Side chains at the interface of a minibinder and a Fic/DOC protein

The starting design is a 75-residue helical minibinder that lays its first and third helices against a Fic/DOC family protein from Curtobacterium. Every structure and binding effect described here is a computational prediction, not a measurement.

Target sequence: MDLLLSEVFGLAGLLPSERVRRIHAHLFQDVYVWAGEYRLDGIAKNPDEPFLAPELIPARMARLDDELASPRMPERPLDFLTEQFATLNYIQPFMEGNGRTQREFWREYAAERGVVLDWRRVTTNENHHAARRSMLGDLQPLRELLTKVICTAAATGEI

Starting design: MRPRTPEEEIMAIRSALARLSHILRKGGKLSEAQKREYEALVKRAKPILESGDDNPFVLWMLRDLLEEVKILLAH

Folding the sequences together gives this model.
Amino acid sequence: MDLLLSEVFGLAGLLPSERVRRIHAHLFQDVYVWAGEYRLDGIAKNPDEPFLAPELIPARMARLDDELASPRMPERPLDFLTEQFATLNYIQPFMEGNGRTQREFWREYAAERGVVLDWRRVTTNENHHAARRSMLGDLQPLRELLTKVICTAAATGEI
Amino acid sequence: MRPRTPEEEIMAIRSALARLSHILRKGGKLSEAQKREYEALVKRAKPILESGDDNPFVLWMLRDLLEEVKILLAH
């Protein structure tokens, strides 16, 4: 069982947005001088498919804090995680390293709520495909991806 | 020719807004025709956002693109 970064850093009690920033800082502090800092520039996969405007990142991450506040996973965790994963992916808070940061964040978030996510069950290409489709409003590939990633029966009882 | 589905209409509005945003982020200015296009896009989006009948995630992205262009035009 992998050690959670929140256990190593003692991040209990931090807001989800604060954890996302701390995870990014931990993973990339020796790579980027801006590790843990929200981007100030726009980014996009294609010019017609921008991620969230950087001016809106603080407010939308604060809203995510409210959406993720419960200490318990909802009764339908697959639907909830699909929507929230798509939301954080759309936000893309950093200039680089969003994918790895998000996967570690969600692994820790879910583990604290009794749900095991195993990202080894899916490929990088499957992750990119699902994320890209969600940006077009099609959450089904992401839902299918998360069905593979969720591996505890108690939390997902309806996969 | 069949009418657009609600999803197709939302995607058309999003694509047009993204194009305008791209121009503005590159330091450009919108032509008068493009400003009218933006105003028309706002008018088309309003009933969609007010009805709330579509996927909440998609509606949030639409709202954010409208806000983004508004912010960039204020510069």
């Amino acid at each position: 069982m992998d050690l959670l970064l929140s256990e190593v850093f003692g991040l209990a009690g931090l807001l989800p947005s604060e954890r996302v920033r701390r995870i990014h800082a931990h993973l990339f502090q020796d790579v980027y001088v801006w590790a843990g800092e929200y981007r100030l520039d726009g980014i996009a996969k294609n010019p017609d498919e921008p991620f969230l405007a950087p001016e809106l990142i603080p407010a939308r991450m604060a809203r995510l804090d409210d959406e993720l506040a419960s200490p318990r996973m909802p009764e339908r965790p697959l639907d909830f995680l699909t929507e929230q994963f798509a939301t954080l992916n759309y936000i893309q808070p950093f200039m680089e390293g969003n994918g790895r940061t998000q996967r570690e964040f969600w692994r820790e978030y879910a583990a604290e709520r009794g749900v095991v996510l195993d990202w080894r069950r899916v490929t990088t290409n499957e992750n990119h495909h699902a994320a890209r489709r969600s940006m077009l409003g099609d959450l089904q590939p992401l839902r299918e991806l998360l069905t593979k990633v969720i591996c505890t029966a108690a939390a997902t009882g309806e996969i | 020719m069949r009418p657009r589905t609600p999803e197709e209409e939302i995607m058309a509005i999003r694509s047009a807004l993204a194009r305008l945003s791209h121009i503005l982020r590159k330091g450009g200015k919108l032509s008068e025709a493009q400003k009218r296009e933006y105003e028309a896009l706002v008018k088309r989006a309003k009933p969609i956002l007010e009805s709330g009948d579509d996927n909440p995630f998609v509606l949030w992205m639409l709202r954010d693109l409208l806000e983004e262009v508004k912010i960039l035009l204020a510069h």

The binder's first helix runs along the target loop around D48 and reaches target E55 and L136. Its third helix crosses the nonpolar side chains around target Y90 and passes target R60 and R63. Mutations always refer to the binder. Each variant is built on the best design so far and compared with it, and its mutations carry forward only where stated.

Problem 1. Binder F57 rests on target A86, T87, Y90 and L139, while M61, a turn along the third helix, meets target Y90 and M135. What does F57Y+M61E do?

Solution. It ranks far worse, and no reliable pose emerges. Both mutations add polarity to a largely nonpolar patch, so either could be responsible.

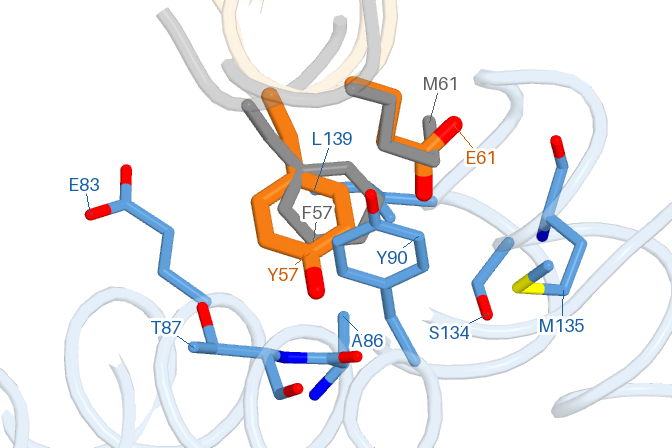
F57Y+M61E overlaid on the earlier pose near target Y90 and M135, with old side chains gray, new ones orange and target residues blue. Each close-up shows one of several predicted models, with close polar atoms joined by dashes; the text counts only contacts that most of the models share.

Problem 2. In the third helix, binder D64 touches target L52 and L56, hydrogen-bonds to target Y90 and forms a salt bridge with target R60. Binder E68 touches target A53. How does D64A+E68H fare?

Solution. It ranks about the same. A64 only grazes the leucines, and H68 still meets target A53. Binder W60 gains contact with target R60 and Y90, which may offset the lost polar bonds.

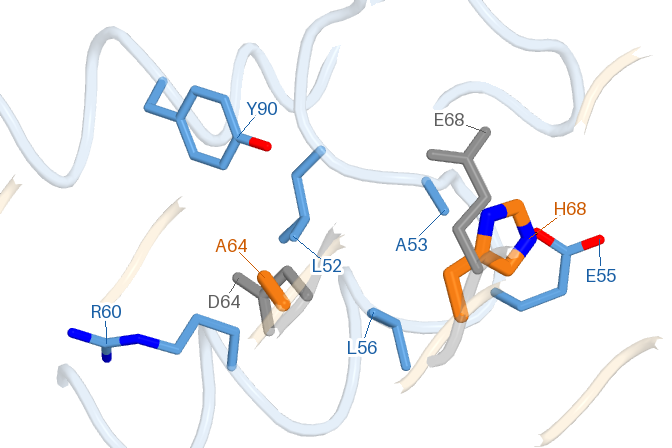
D64A+E68H beside target L52, A53, L56, R60 and Y90.

Problem 3. What happens with F57Y alone, which adds a hydroxyl to the ring lying on target A86, T87, Y90 and L139?

Solution. The mutation is expected to reduce affinity. The binder's placement becomes uncertain, perhaps because the site lacks room for a hydroxyl at the tip of a rigid ring.

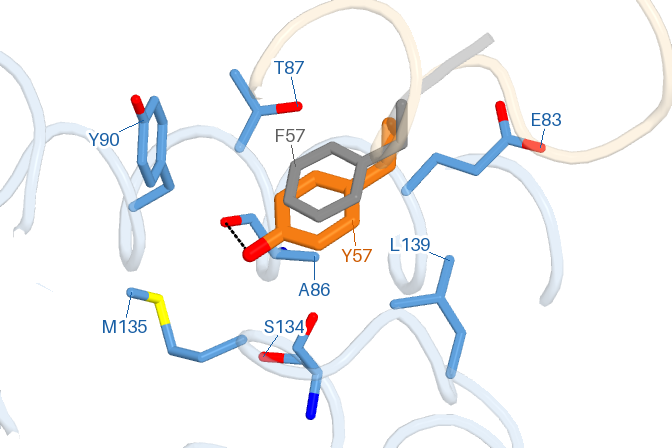
F57Y among target A86, T87, Y90 and L139.

Problem 4. In the first helix, binder H22 touches target P47, while binder R25 lies on target P54 and pairs with target E55. How does H22D+R25V compare?

Solution. This variant ranks worse and has no dependable pose. Removing a positive charge and adding a negative one probably suits this acidic region poorly.

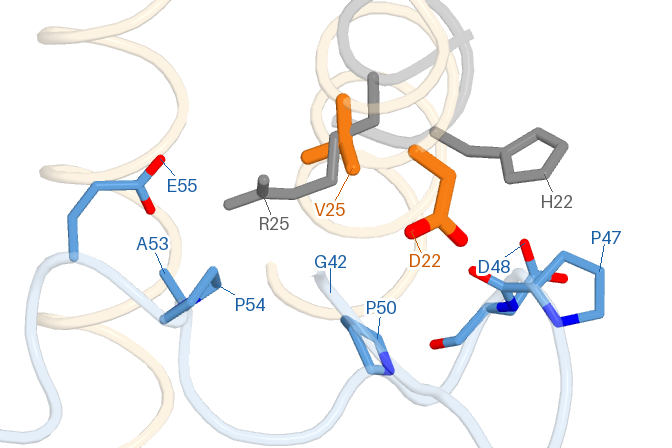
H22D+R25V overlaid on the earlier pose near target P47, D48, P54 and E55.

Problem 5. Binder M61 sits against target Y90 and M135. What does M61E do by itself?

Solution. It is expected to reduce affinity sharply, and the complex cannot be modelled with confidence. Burying a carboxylate among nonpolar groups is the likely cost, and could alone account for the first variant's result.

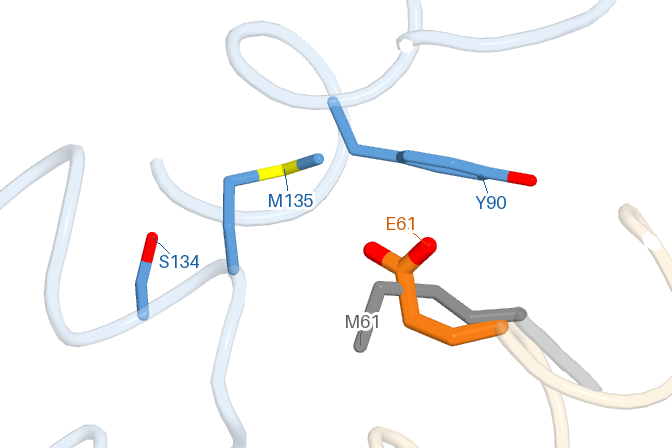
M61E overlaid on the earlier pose beside target Y90, S134 and M135.

Problem 6. Binder W60 leans on target R63, next to binder M61 on target Y90 and M135. What follows from W60Y+M61L?

Solution. The pair ranks far worse, leaving the pose unresolved. Branched leucine may fit less well than flexible methionine, or the smaller ring may cover less surface; the effects are not separated.

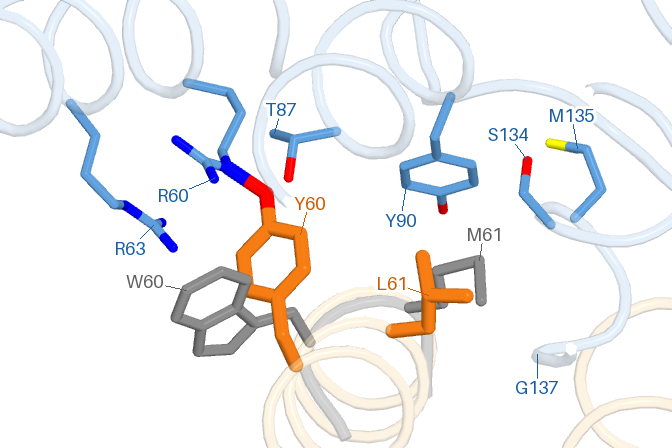
W60Y+M61L near target R60, R63, Y90 and M135.

Problem 7. Binder R25 pairs with target E55, and binder E68 touches target A53. Where does R25Y+E68V rank?

Solution. It ranks worse, with no clear placement. As with R25V, losing the salt bridge is a plausible cause, though again a second mutation accompanies it.

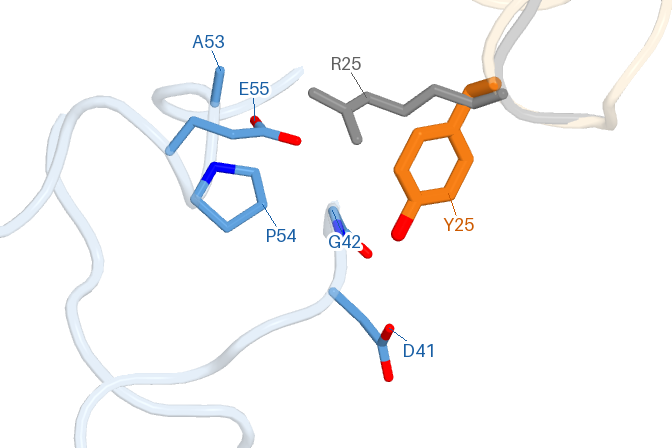
R25Y overlaid on the earlier pose near target A53, P54 and E55.

Problem 8. Binder A18, in the first helix, nestles against target D48 and P50, while binder E68 meets target A53. What is the effect of A18E+E68R?

Solution. The change is expected to reduce affinity. No trustworthy pose shows why, but glutamate could crowd the loop and repel target D48.

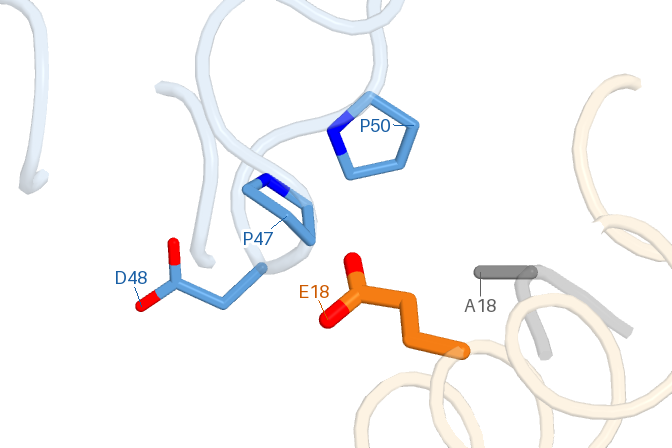
A18E beside target P47, D48 and P50.

Problem 9. Neither binder E7, in the first helix, nor H75, at the chain's end, keeps a steady contact with the target. What does E7V+H75R do?

Solution. It ranks better and becomes the best design so far. V7 has no lasting contact, but R75 forms a salt bridge with target E55. That bridge is the likelier explanation, although neither mutation is tested alone.

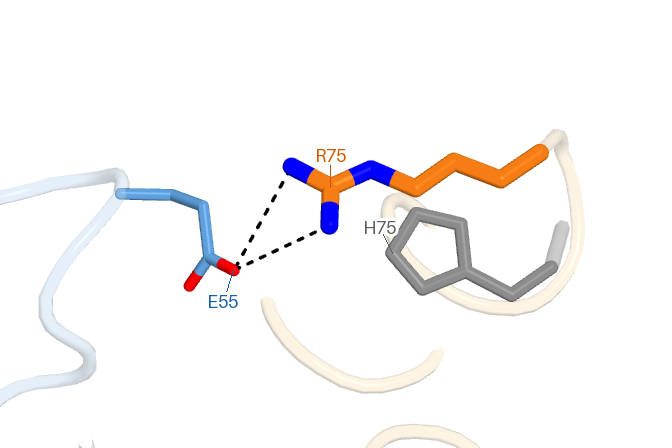
H75R beside target E55.

Problem 10. Binder R14, in the first helix, now only brushes target D48, E49, P50 and M135. How does R14M fare?

Solution. It is expected to reduce affinity greatly, and no firm pose remains. Arginine's charge probably complements the acidic loop, and it can donate hydrogen bonds where methionine cannot. Light contact need not mean a dispensable residue.

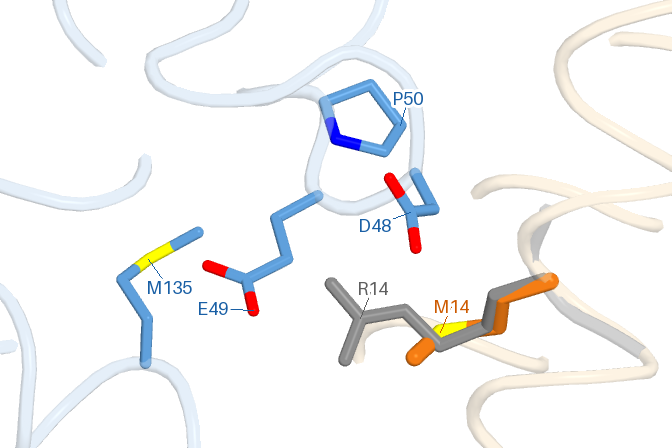
R14M overlaid on the earlier pose near target D48, E49, P50 and M135.

Problem 11. Binder R25 and R75 both pair with target E55. What comes of R25E+R75Y?

Solution. The variant ranks far worse and cannot be placed reliably. Neither new side chain can form those salt bridges, and E25 probably repels target E55.

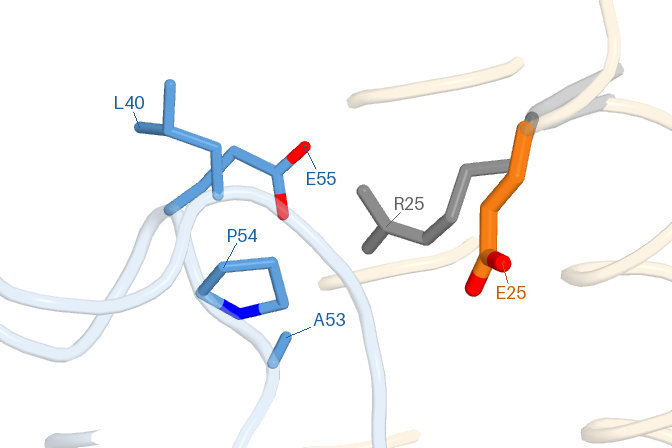
R25E overlaid on the earlier pose near target P54 and E55.

Problem 12. Binder D64 lies among target L52, L56, R60 and Y90, and binder R75 pairs with target E55. How does D64L+R75A compare?

Solution. It ranks far worse, without a convincing pose. Leucine might seem suited to the neighboring leucines, but giving up charge pairing at both positions probably outweighs any nonpolar gain.

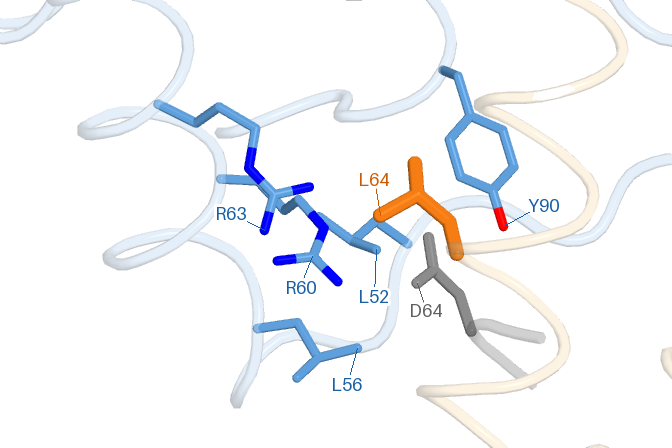
D64L among target L52, L56, R60 and Y90.

Problem 13. Binder F57 now contacts target A86, T87 and Y90, while L65, on the same helix, touches target P50. What does F57Q+L65A do?

Solution. The pair is expected to enhance affinity, and both mutations carry forward. Q57 touches target A86 and hydrogen-bonds to its backbone. A65 has no stable contact, while binder R14 gains a hydrogen bond to the backbone of target P50. Trimming L65 may let R14 settle there, but neither mutation can be credited alone.

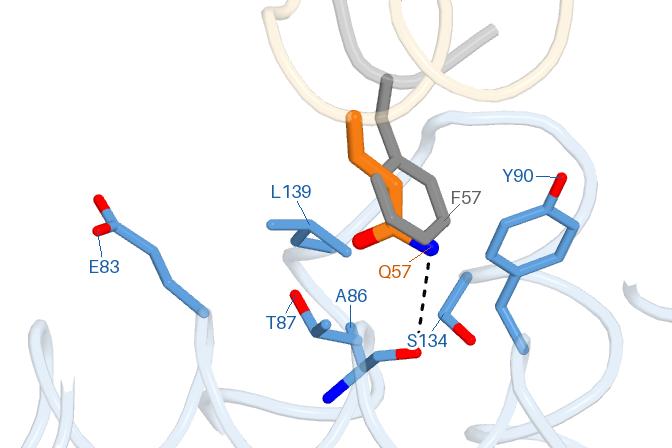
F57Q near target A86, T87 and Y90.

Problem 14. Binder R25 still pairs with target E55, and binder D64 with target R60. Where does R25E+D64F rank?

Solution. It ranks far worse, and its pose is uncertain. Repulsion from target E55 and a bulky ring in aspartate's small space could both contribute.

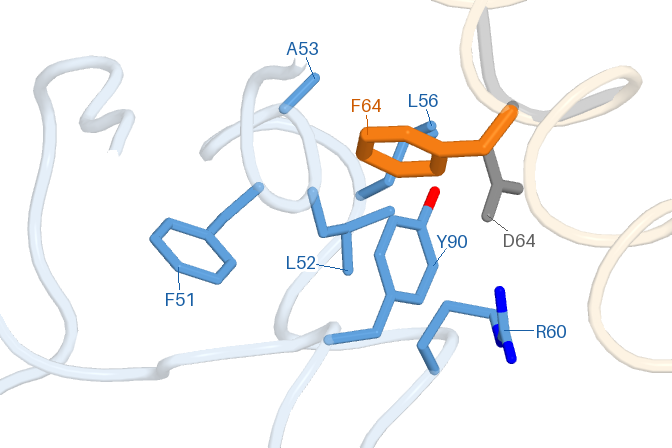
D64F overlaid on the earlier pose among target L52, L56, R60 and Y90.

Problem 15. Binder W60 rests against target R63. What is the effect of W60D?

Solution. It ranks better, giving a new best design so far. D60 forms salt bridges with target R60 and R63. This basic patch apparently favors a complementary charge over a large aromatic surface.

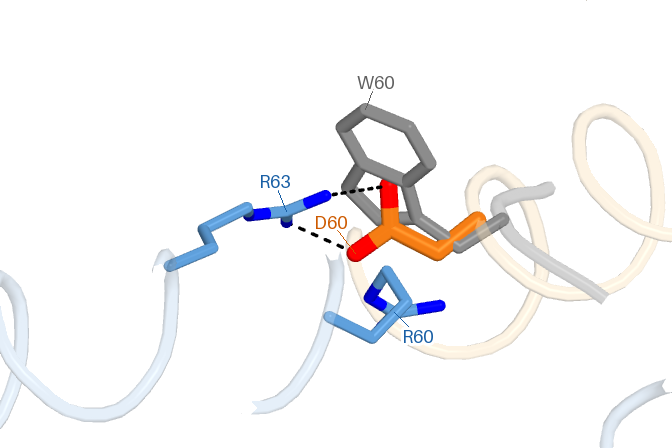
W60D beside target R60 and R63.

Problem 16. Binder S15, in the first helix, grazes target D48, while binder D64 bonds with target R60 and Y90. How does S15N+D64N fare?

Solution. It is expected to reduce affinity. N15 still grazes target D48, and N64 keeps the packing and the hydrogen bond to target Y90 but loses the salt bridge. Among other shifts, binder R14 bonds to the backbone of target D48, binder R75 loses its packing against target E55, and the binder's own R63 approaches target R63. Poorer charge balance may explain the result, though D64A was tolerated in an earlier variant that had W60 and H68.

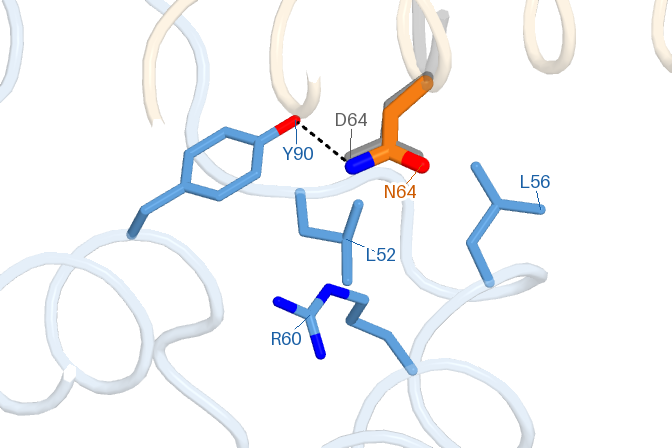
D64N among target L52, L56, R60 and Y90.

Problem 17. Binder P6, in the first helix, has no steady target contact, and binder Q57 now only skims target A86, T87, Y90, S134 and L139. What does P6R+Q57F do?

Solution. It ranks better, and both mutations are kept. R6 makes no lasting contact, but F57 settles on target A86, T87, Y90 and L139. Binder V7 and M11 gain contact with target G137, and binder N55 hydrogen-bonds to target E83. Restored ring packing may help, as may a first helix freed of proline. The earlier gain from F57Q+L65A may therefore have owed more to L65A.

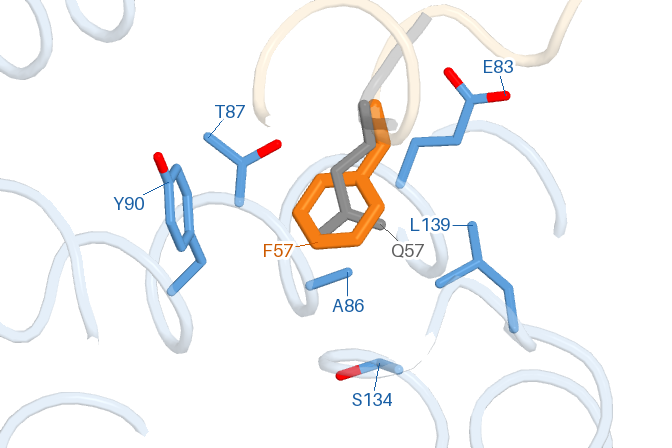
Q57F among target A86, T87, Y90 and L139.

The best design overall carries P6R+E7V+W60D+L65A+H75R. It ranks far better than the start, and its interface is predicted with confidence.

Final design: MRPRTRVEEIMAIRSALARLSHILRKGGKLSEAQKREYEALVKRAKPILESGDDNPFVLDMLRDALEEVKILLAR

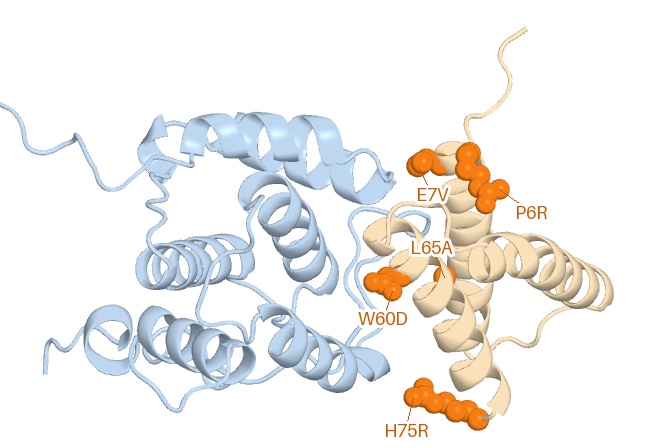
The final complex, with the target pale blue, the binder pale orange and side chains that differ from the start as orange spheres.

The predictions favor a nonpolar center flanked by complementary charges. At the center, binder F57 and M61 cover the patch around target Y90. Tyrosine at 57 and glutamate at 61 are each disfavored, while glutamine at 57 is tolerated alongside L65A. Facing target R60 and R63, the predictions favor aspartate at binder position 60, and probably at 64. Facing the acidic stretch from target D48 to E55, they favor arginine at binder position 14 and, judging from paired mutations, at 25 and 75.

Small side chains at binder positions 18 and 65 appear to suit the loop around target P50. The predictions argue against burying charge in the center, placing acids at binder positions 18, 22 or 25, and putting bulky nonpolar groups at 64, although the last two cautions rest on variants with more than one mutation.